Scientist: This site on a FlgN family protein is mostly helical, with greasy side chains lying among charged and polar ones. How can a binder cover the greasy parts without stranding polar groups away from water?

The target is: MVENLKDILSKEKESLEKLLHSLESQHEYILKKDIFKMEAVVEEIQGSNKEVAEWEVKRRRAVGNVDFQKFIWESEDEELENLYREIKKLLEILKLQKETNDLLIKQSLVFTNKLLNLINPRRDMDTYNSYGKINR

The starting 74-residue minibinder is: SVDIKAYLLALGIQILVEAAVNTSDPRKKAGYLRAAGEVARRYERHLRERAARPDEPTESEIDSRLLEGLIDHG

In silico complex, binder last:
Amino acid sequence: MVENLKDILSKEKESLEKLLHSLESQHEYILKKDIFKMEAVVEEIQGSNKEVAEWEVKRRRAVGNVDFQKFIWESEDEELENLYREIKKLLEILKLQKETNDLLIKQSLVFTNKLLNLINPRRDMDTYNSYGKINR
Amino acid sequence: SVDIKAYLLALGIQILVEAAVNTSDPRKKAGYLRAAGEVARRYERHLRERAARPDEPTESEIDSRLLEGLIDHG
């Protein structure tokens, strides 16, 4: 189990690093307003998310109902412990980058909606507020 | 939880409006504003179509839920 789990975590870590690189690229393209690269990176992120999800399923199946953190501590395997710590670190970095990118995108949508309302005030009276309810 | 298609359309509007602002040629300026109007109509149509299907997950909502699930390693 330990050696199989180290292989799974190593592959999951590689997939998370790939996802982080894509999210960092997305951040750059948001700042540059690069429409074409933005389209390409969105598909890249979707593919990376799918790959990570596949490895996470394998990790969960390999661990089963065992407390994952407790198992790693009790294994006394330095490599397994290091992989776990690095994955936790990557997940926090990924979360922050994803939240940053999403915030910037939402701010850009808000700005555009305000711009369109200045050009056509009747837009608010039609249906615009119902779109906001959908995007909680 | 972000609408990527809406974002790309919104970017198109912003780029065309900026081009119009930065151009002194009245004919080019009118062309940019006309193009921005065309993209704005597509943008608003997309938002209406999305509002008609509020229970369908967006592309960004799917990505967010997957990432949140991964962070919760337990």

Colleague: The structures and binding effects here are a model's predictions, presumably reasonable but not measured. Each binder mutant is compared with the working design, meaning the best so far.

Scientist: True or false: E44K would outperform the starting design.

Colleague: False, the two are predicted to tie. The binder gives up a salt bridge to target R123, and lysine only grazes target L116, which binder A40 now meets. That bridge seems dispensable.

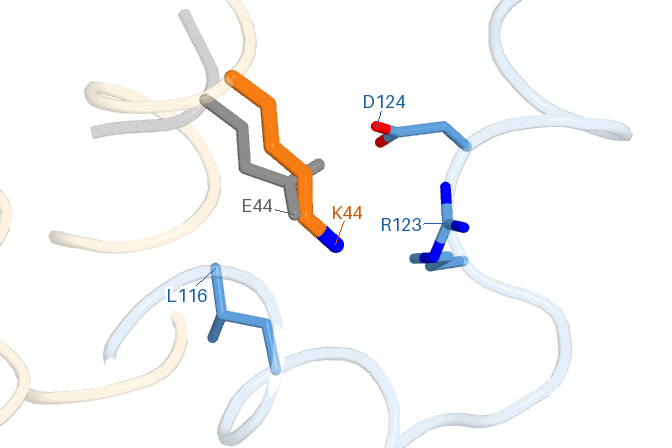
E44K beside target L116 and R123, with the old side chain gray, the new orange and target residues blue. In every panel, a dashed line is a polar contact in that particular model; a bond that most other predictions lack is treated as absent in the text.

Scientist: How does the A6F, L11R, I13A mutant compare?

Colleague: It falls far short in predicted affinity. Phenylalanine reaches target L109, but arginine brings like charge near target K33, and alanine loses packing against target T112 and L116. The binder shifts, and its Q14 loses hydrogen bonds to target S108. No single mutation can be blamed.

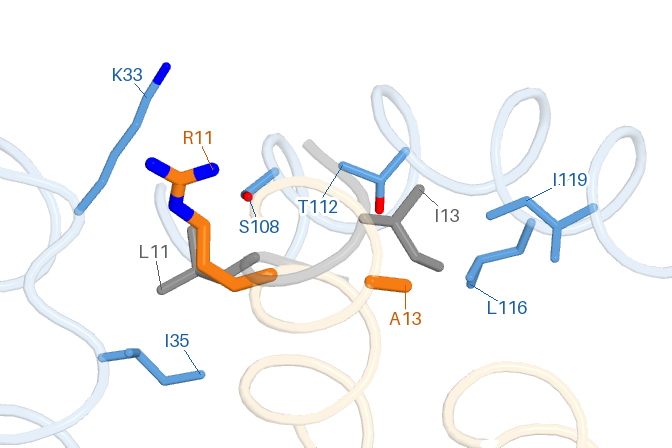
L11R and I13A with target K33, I35, T112 and L116.

Scientist: Do I13G, A51V and E59S together reduce the binder's hold?

Colleague: Yes, the modelled hold is greatly reduced. Glycine abandons target T112 and L116, serine loses the hydrogen bond to target Q46, and position 51 stays outside the interface. The binder shifts, and glycine may also loosen its first helix.

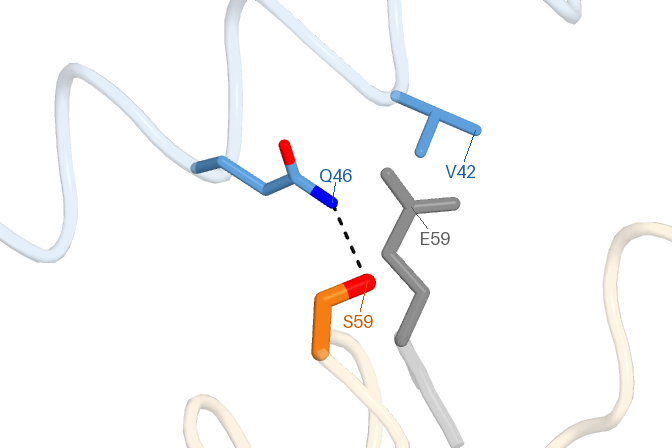
E59S with target V42 and Q46.

Scientist: Can I order E44Y without losing binding?

Colleague: Yes, binding is expected to hold steady. Tyrosine trades the salt bridge with target R123 for packing against target L116 and M125, while binder Y43 loses some contact.

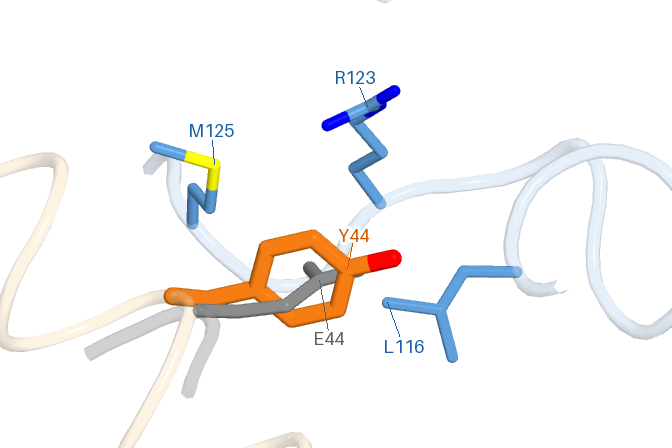
E44Y with target L116, R123 and M125.

Scientist: Is Q14L affinity-enhancing, affinity-reducing or neutral?

Colleague: Affinity-reducing, by prediction. Leucine still meets target F111 but cannot make glutamine's hydrogen bonds to target S108 and T112. Those polar groups probably need a polar partner.

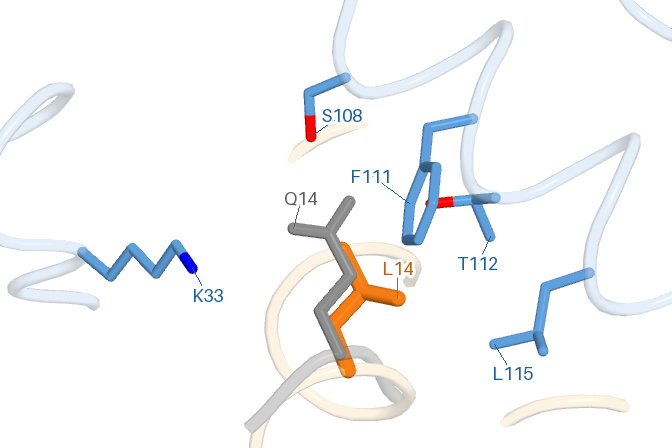
Q14L with target S108, F111 and T112.

Scientist: True or false: S60T, L66R and L70F together would beat the working design.

Colleague: False, a tie is predicted. Threonine meets target V42 and Q46, and arginine keeps target A53 but loses N49. As the binder shifts, phenylalanine leaves target V52 and E56 for a pocket lined by target F68, Y84 and I87. Gains and losses may cancel.

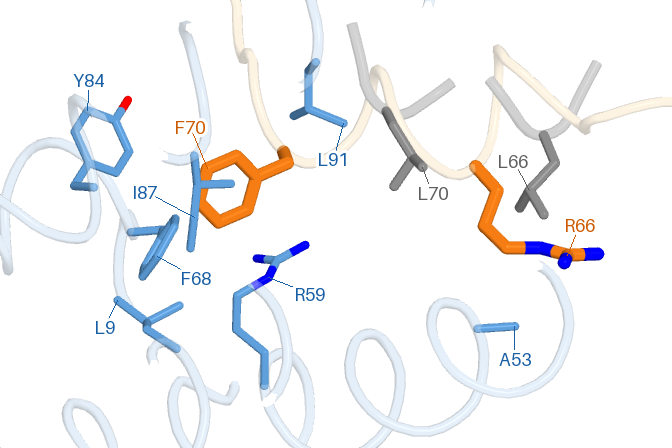
L70F and L66R with target A53, F68 and Y84, the old binder overlaid on the new pose.

Scientist: How does S64A compare with the working design?

Colleague: It matches closely in computed affinity. Serine and alanine both merely brush target K98, so the hydroxyl seems to add little.

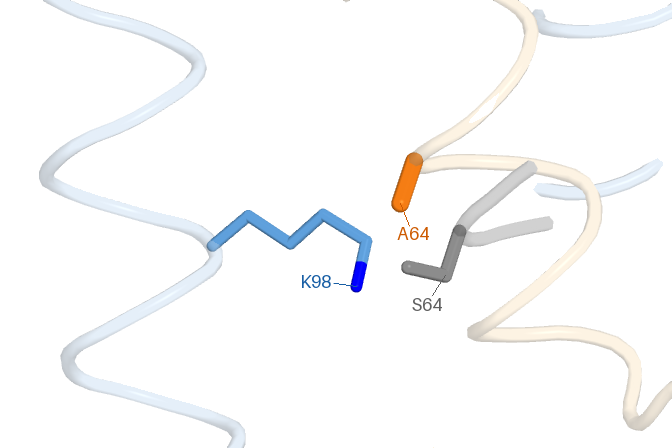
S64A with target K98.

Scientist: Does L70F alone reduce the hold?

Colleague: No, the predicted hold is about the same. The ring again enters the pocket at target F68, Y84 and I87. However, the binder shifts, losing its hydrogen bond to target Q46 and contact with target L94, which may offset the gain.

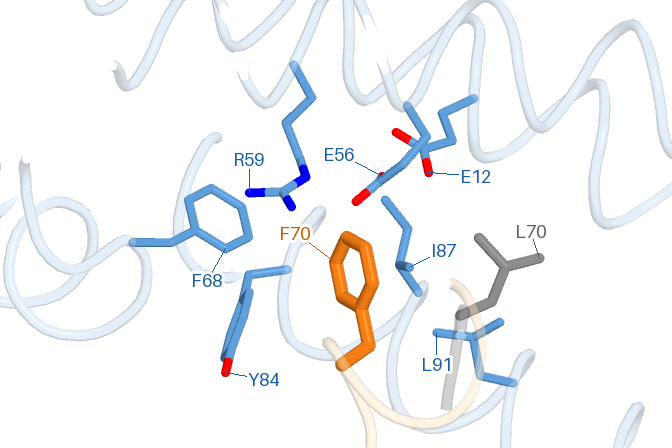
L70F with target F68, Y84 and I87, the old binder overlaid on the new pose.

Scientist: Can I order R48V without losing binding?

Colleague: Yes, predicted binding holds steady. Neither side chain makes lasting contact with the target, and the packing lost elsewhere, at target L109 and V52, has no evident cost.

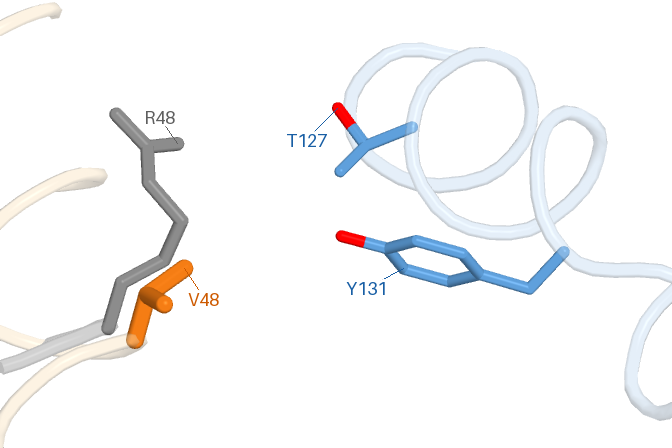
R48V with target T127 and Y131.

Scientist: How would you classify L47A?

Colleague: Neutral, as modelled, so the starting sequence remains the working design. Leucine only skims target N113 and R123, so alanine presumably sacrifices little by falling out of reach.

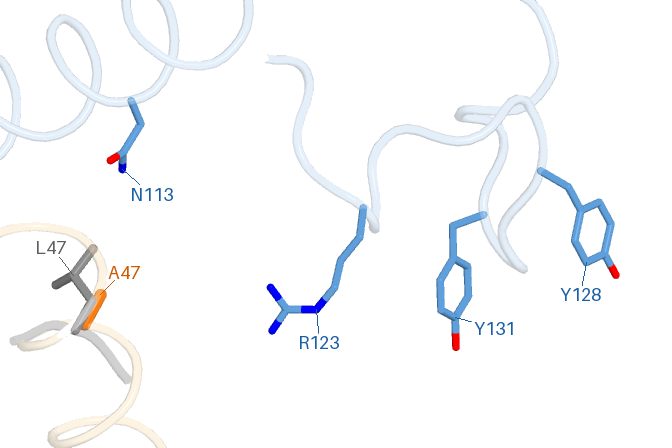
L47A with target N113 and R123.

Scientist: True or false: G74F would outperform the working design.

Colleague: True, it is predicted to bind better and is carried forward. The terminal glycine has no steady contact, whereas phenylalanine nestles among target L9, E12, R59, F68, Y84, I87 and L91, its backbone hydrogen bonding to target Q69 and Y84. Binder H73 also gains a hydrogen bond to target R60. Unlike L70F, this fills the pocket without shifting the binder, which may explain the difference.

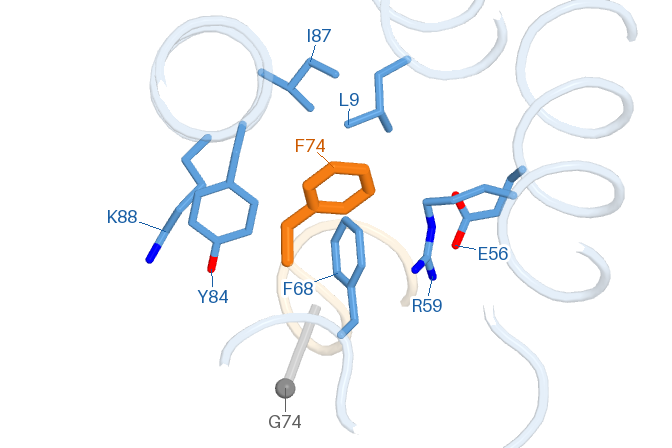
G74F with target L9, F68, Y84 and I87, the old binder overlaid on the new pose.

Scientist: How does adding D63L, S64D and L67I compare?

Colleague: It outperforms the G74F design in predicted affinity, and all three mutations join the working design. Leucine trades a hydrogen bond with target N49 for packing against target L19 and K98. Aspartate turns a hydrogen bond with that lysine into a salt bridge, despite nearing target D102. Isoleucine keeps contact with target L94 and K95. Burial and charge pairing may both help, but neither is isolated.

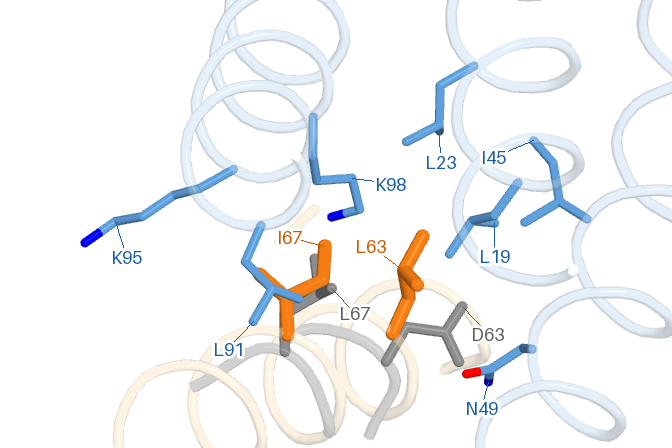
D63L and L67I with target L19, N49, K95 and K98.

Scientist: Do I4A, G12S and F74Y together reduce the hold?

Colleague: Yes, the computed hold is reduced. Alanine still meets target V42, and position 12 remains marginal to target I35. Tyrosine gains a hydrogen bond to target E12 but loses L9, while the binder's opening stretch loses contacts with target I30, D102 and K106. The pocket may dislike a hydroxyl, though the other mutations could be responsible.

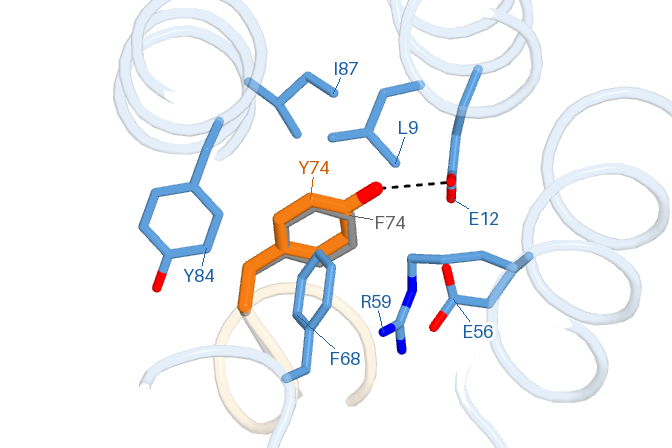
F74Y with target L9, E12, F68 and Y84.

Scientist: Can I order S1D without losing binding?

Colleague: No, binding is expected to drop. Aspartate gains a salt bridge to target K106, but the backbone hydrogen bond to target D102 disappears. A charge pair at the chain's end may be poor compensation.

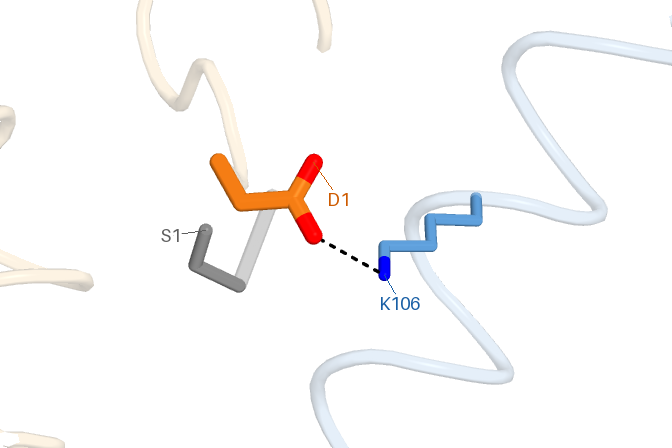
S1D with target K106, the old binder overlaid on the new pose.

Scientist: How would you classify L47Y?

Colleague: Neutral, by prediction. A glancing contact with target R123 becomes one with target L109. As with alanine, size seems unimportant here.

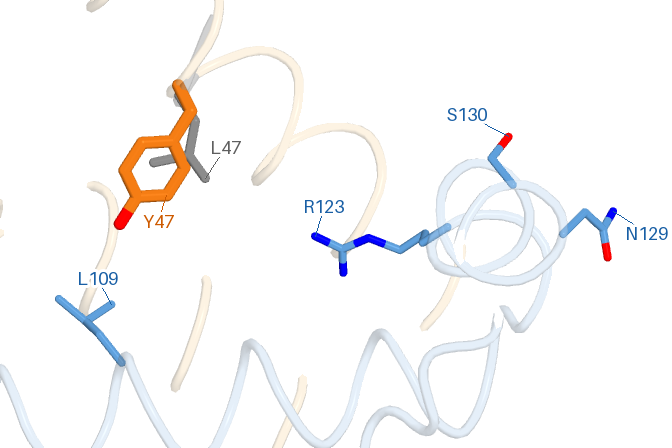
L47Y with target L109 and R123.

Scientist: True or false: L8I would beat the working design.

Colleague: False, they tie in the model. Isoleucine keeps target E39 and exchanges target M38 for I35, apparently one greasy contact for an equivalent one.

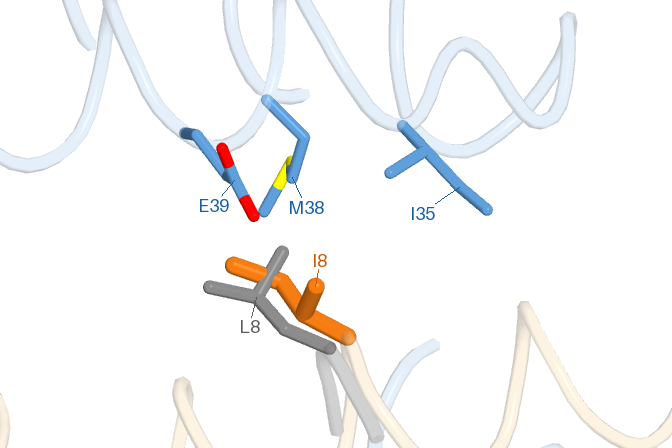
L8I with target I35, M38 and E39.

Scientist: How does the L8N, G12I, Y43L mutant compare?

Colleague: Its predicted affinity falls far short. Asparagine leaves target M38 and E39 for I35, which isoleucine hardly reaches. Leucine meets target M125 but forfeits tyrosine's packing against target L109 and L116 and its hydrogen bond to target N113. That loss is a plausible cause, though untested alone.

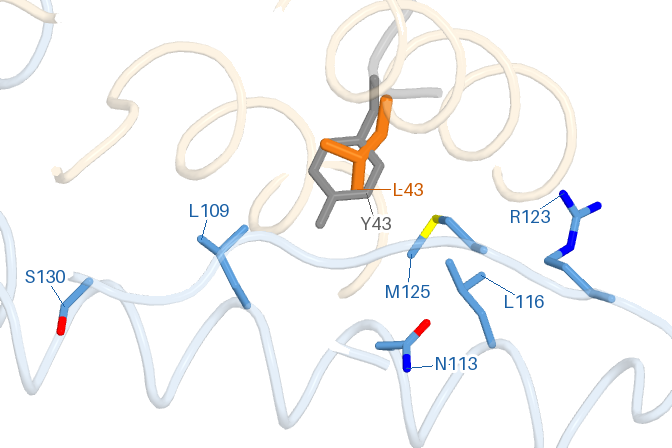
Y43L with target L109, N113, L116 and M125.

Scientist: Do I15V, E44D and F74M together reduce the hold?

Colleague: No, the modelled hold is essentially unaffected. Valine loses target I35, while aspartate preserves the salt bridge to target R123. Methionine touches less of the pocket but still lies against target R59, F68 and I87, suggesting a flexible hydrophobe can serve there.

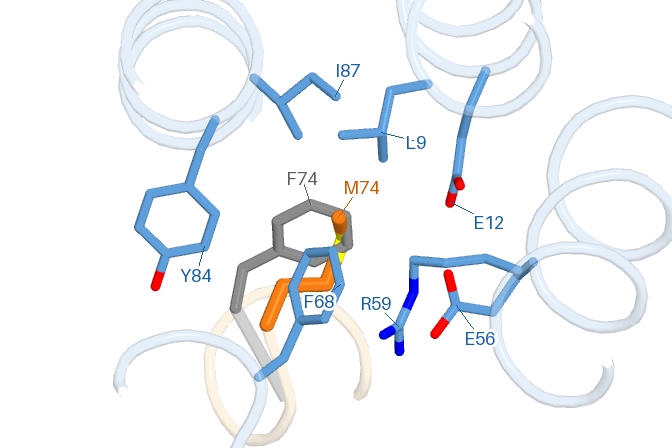
F74M with target R59, F68 and I87.

Scientist: Can I order Y7M without losing binding?

Colleague: No, predicted binding drops sharply. Methionine keeps target M38 and I105 but loses I30 and S108, and nearby binder contacts to target V42 and D102 also go. The broad tyrosine ring probably braces this end of the binder.

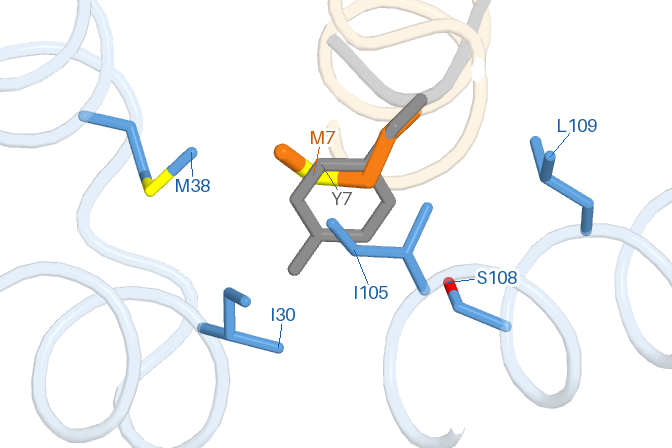
Y7M with target I30, M38, I105 and S108.

Scientist: Which design is best overall?

Colleague: The one carrying D63L, S64D, L67I and G74F. It is predicted to bind far better than the start, with a confidently modelled interface.

Its sequence is: SVDIKAYLLALGIQILVEAAVNTSDPRKKAGYLRAAGEVARRYERHLRERAARPDEPTESEILDRLIEGLIDHF

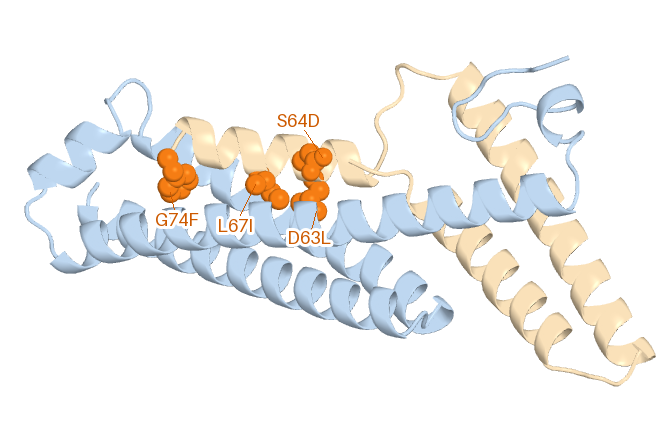
The final complex, target pale blue and binder pale orange, with side chains that differ from the start as orange spheres.

Scientist: So what does this target want from a binder?

Colleague: The predictions favor a hydrophobe at binder position 74, filling the pocket around target F68, Y84 and I87. Phenylalanine suits it and methionine may suffice, but reaching in from position 70 brings no net gain. They also favor binder Y7 spanning target I30, M38, I105 and S108, and binder Q14 hydrogen bonding to target S108 and T112.

Grouped mutations give less certain support to hydrophobes at binder positions 13, 63 and 67, an acid at 64 facing target K98, and tyrosine at 43. Binder positions 44, 47 and 48 look tolerant. The predictions argue against methionine at 7, leucine at 14 and aspartate at 1 and, more tentatively, against shrinking binder I13 or placing positive charge beside target K33.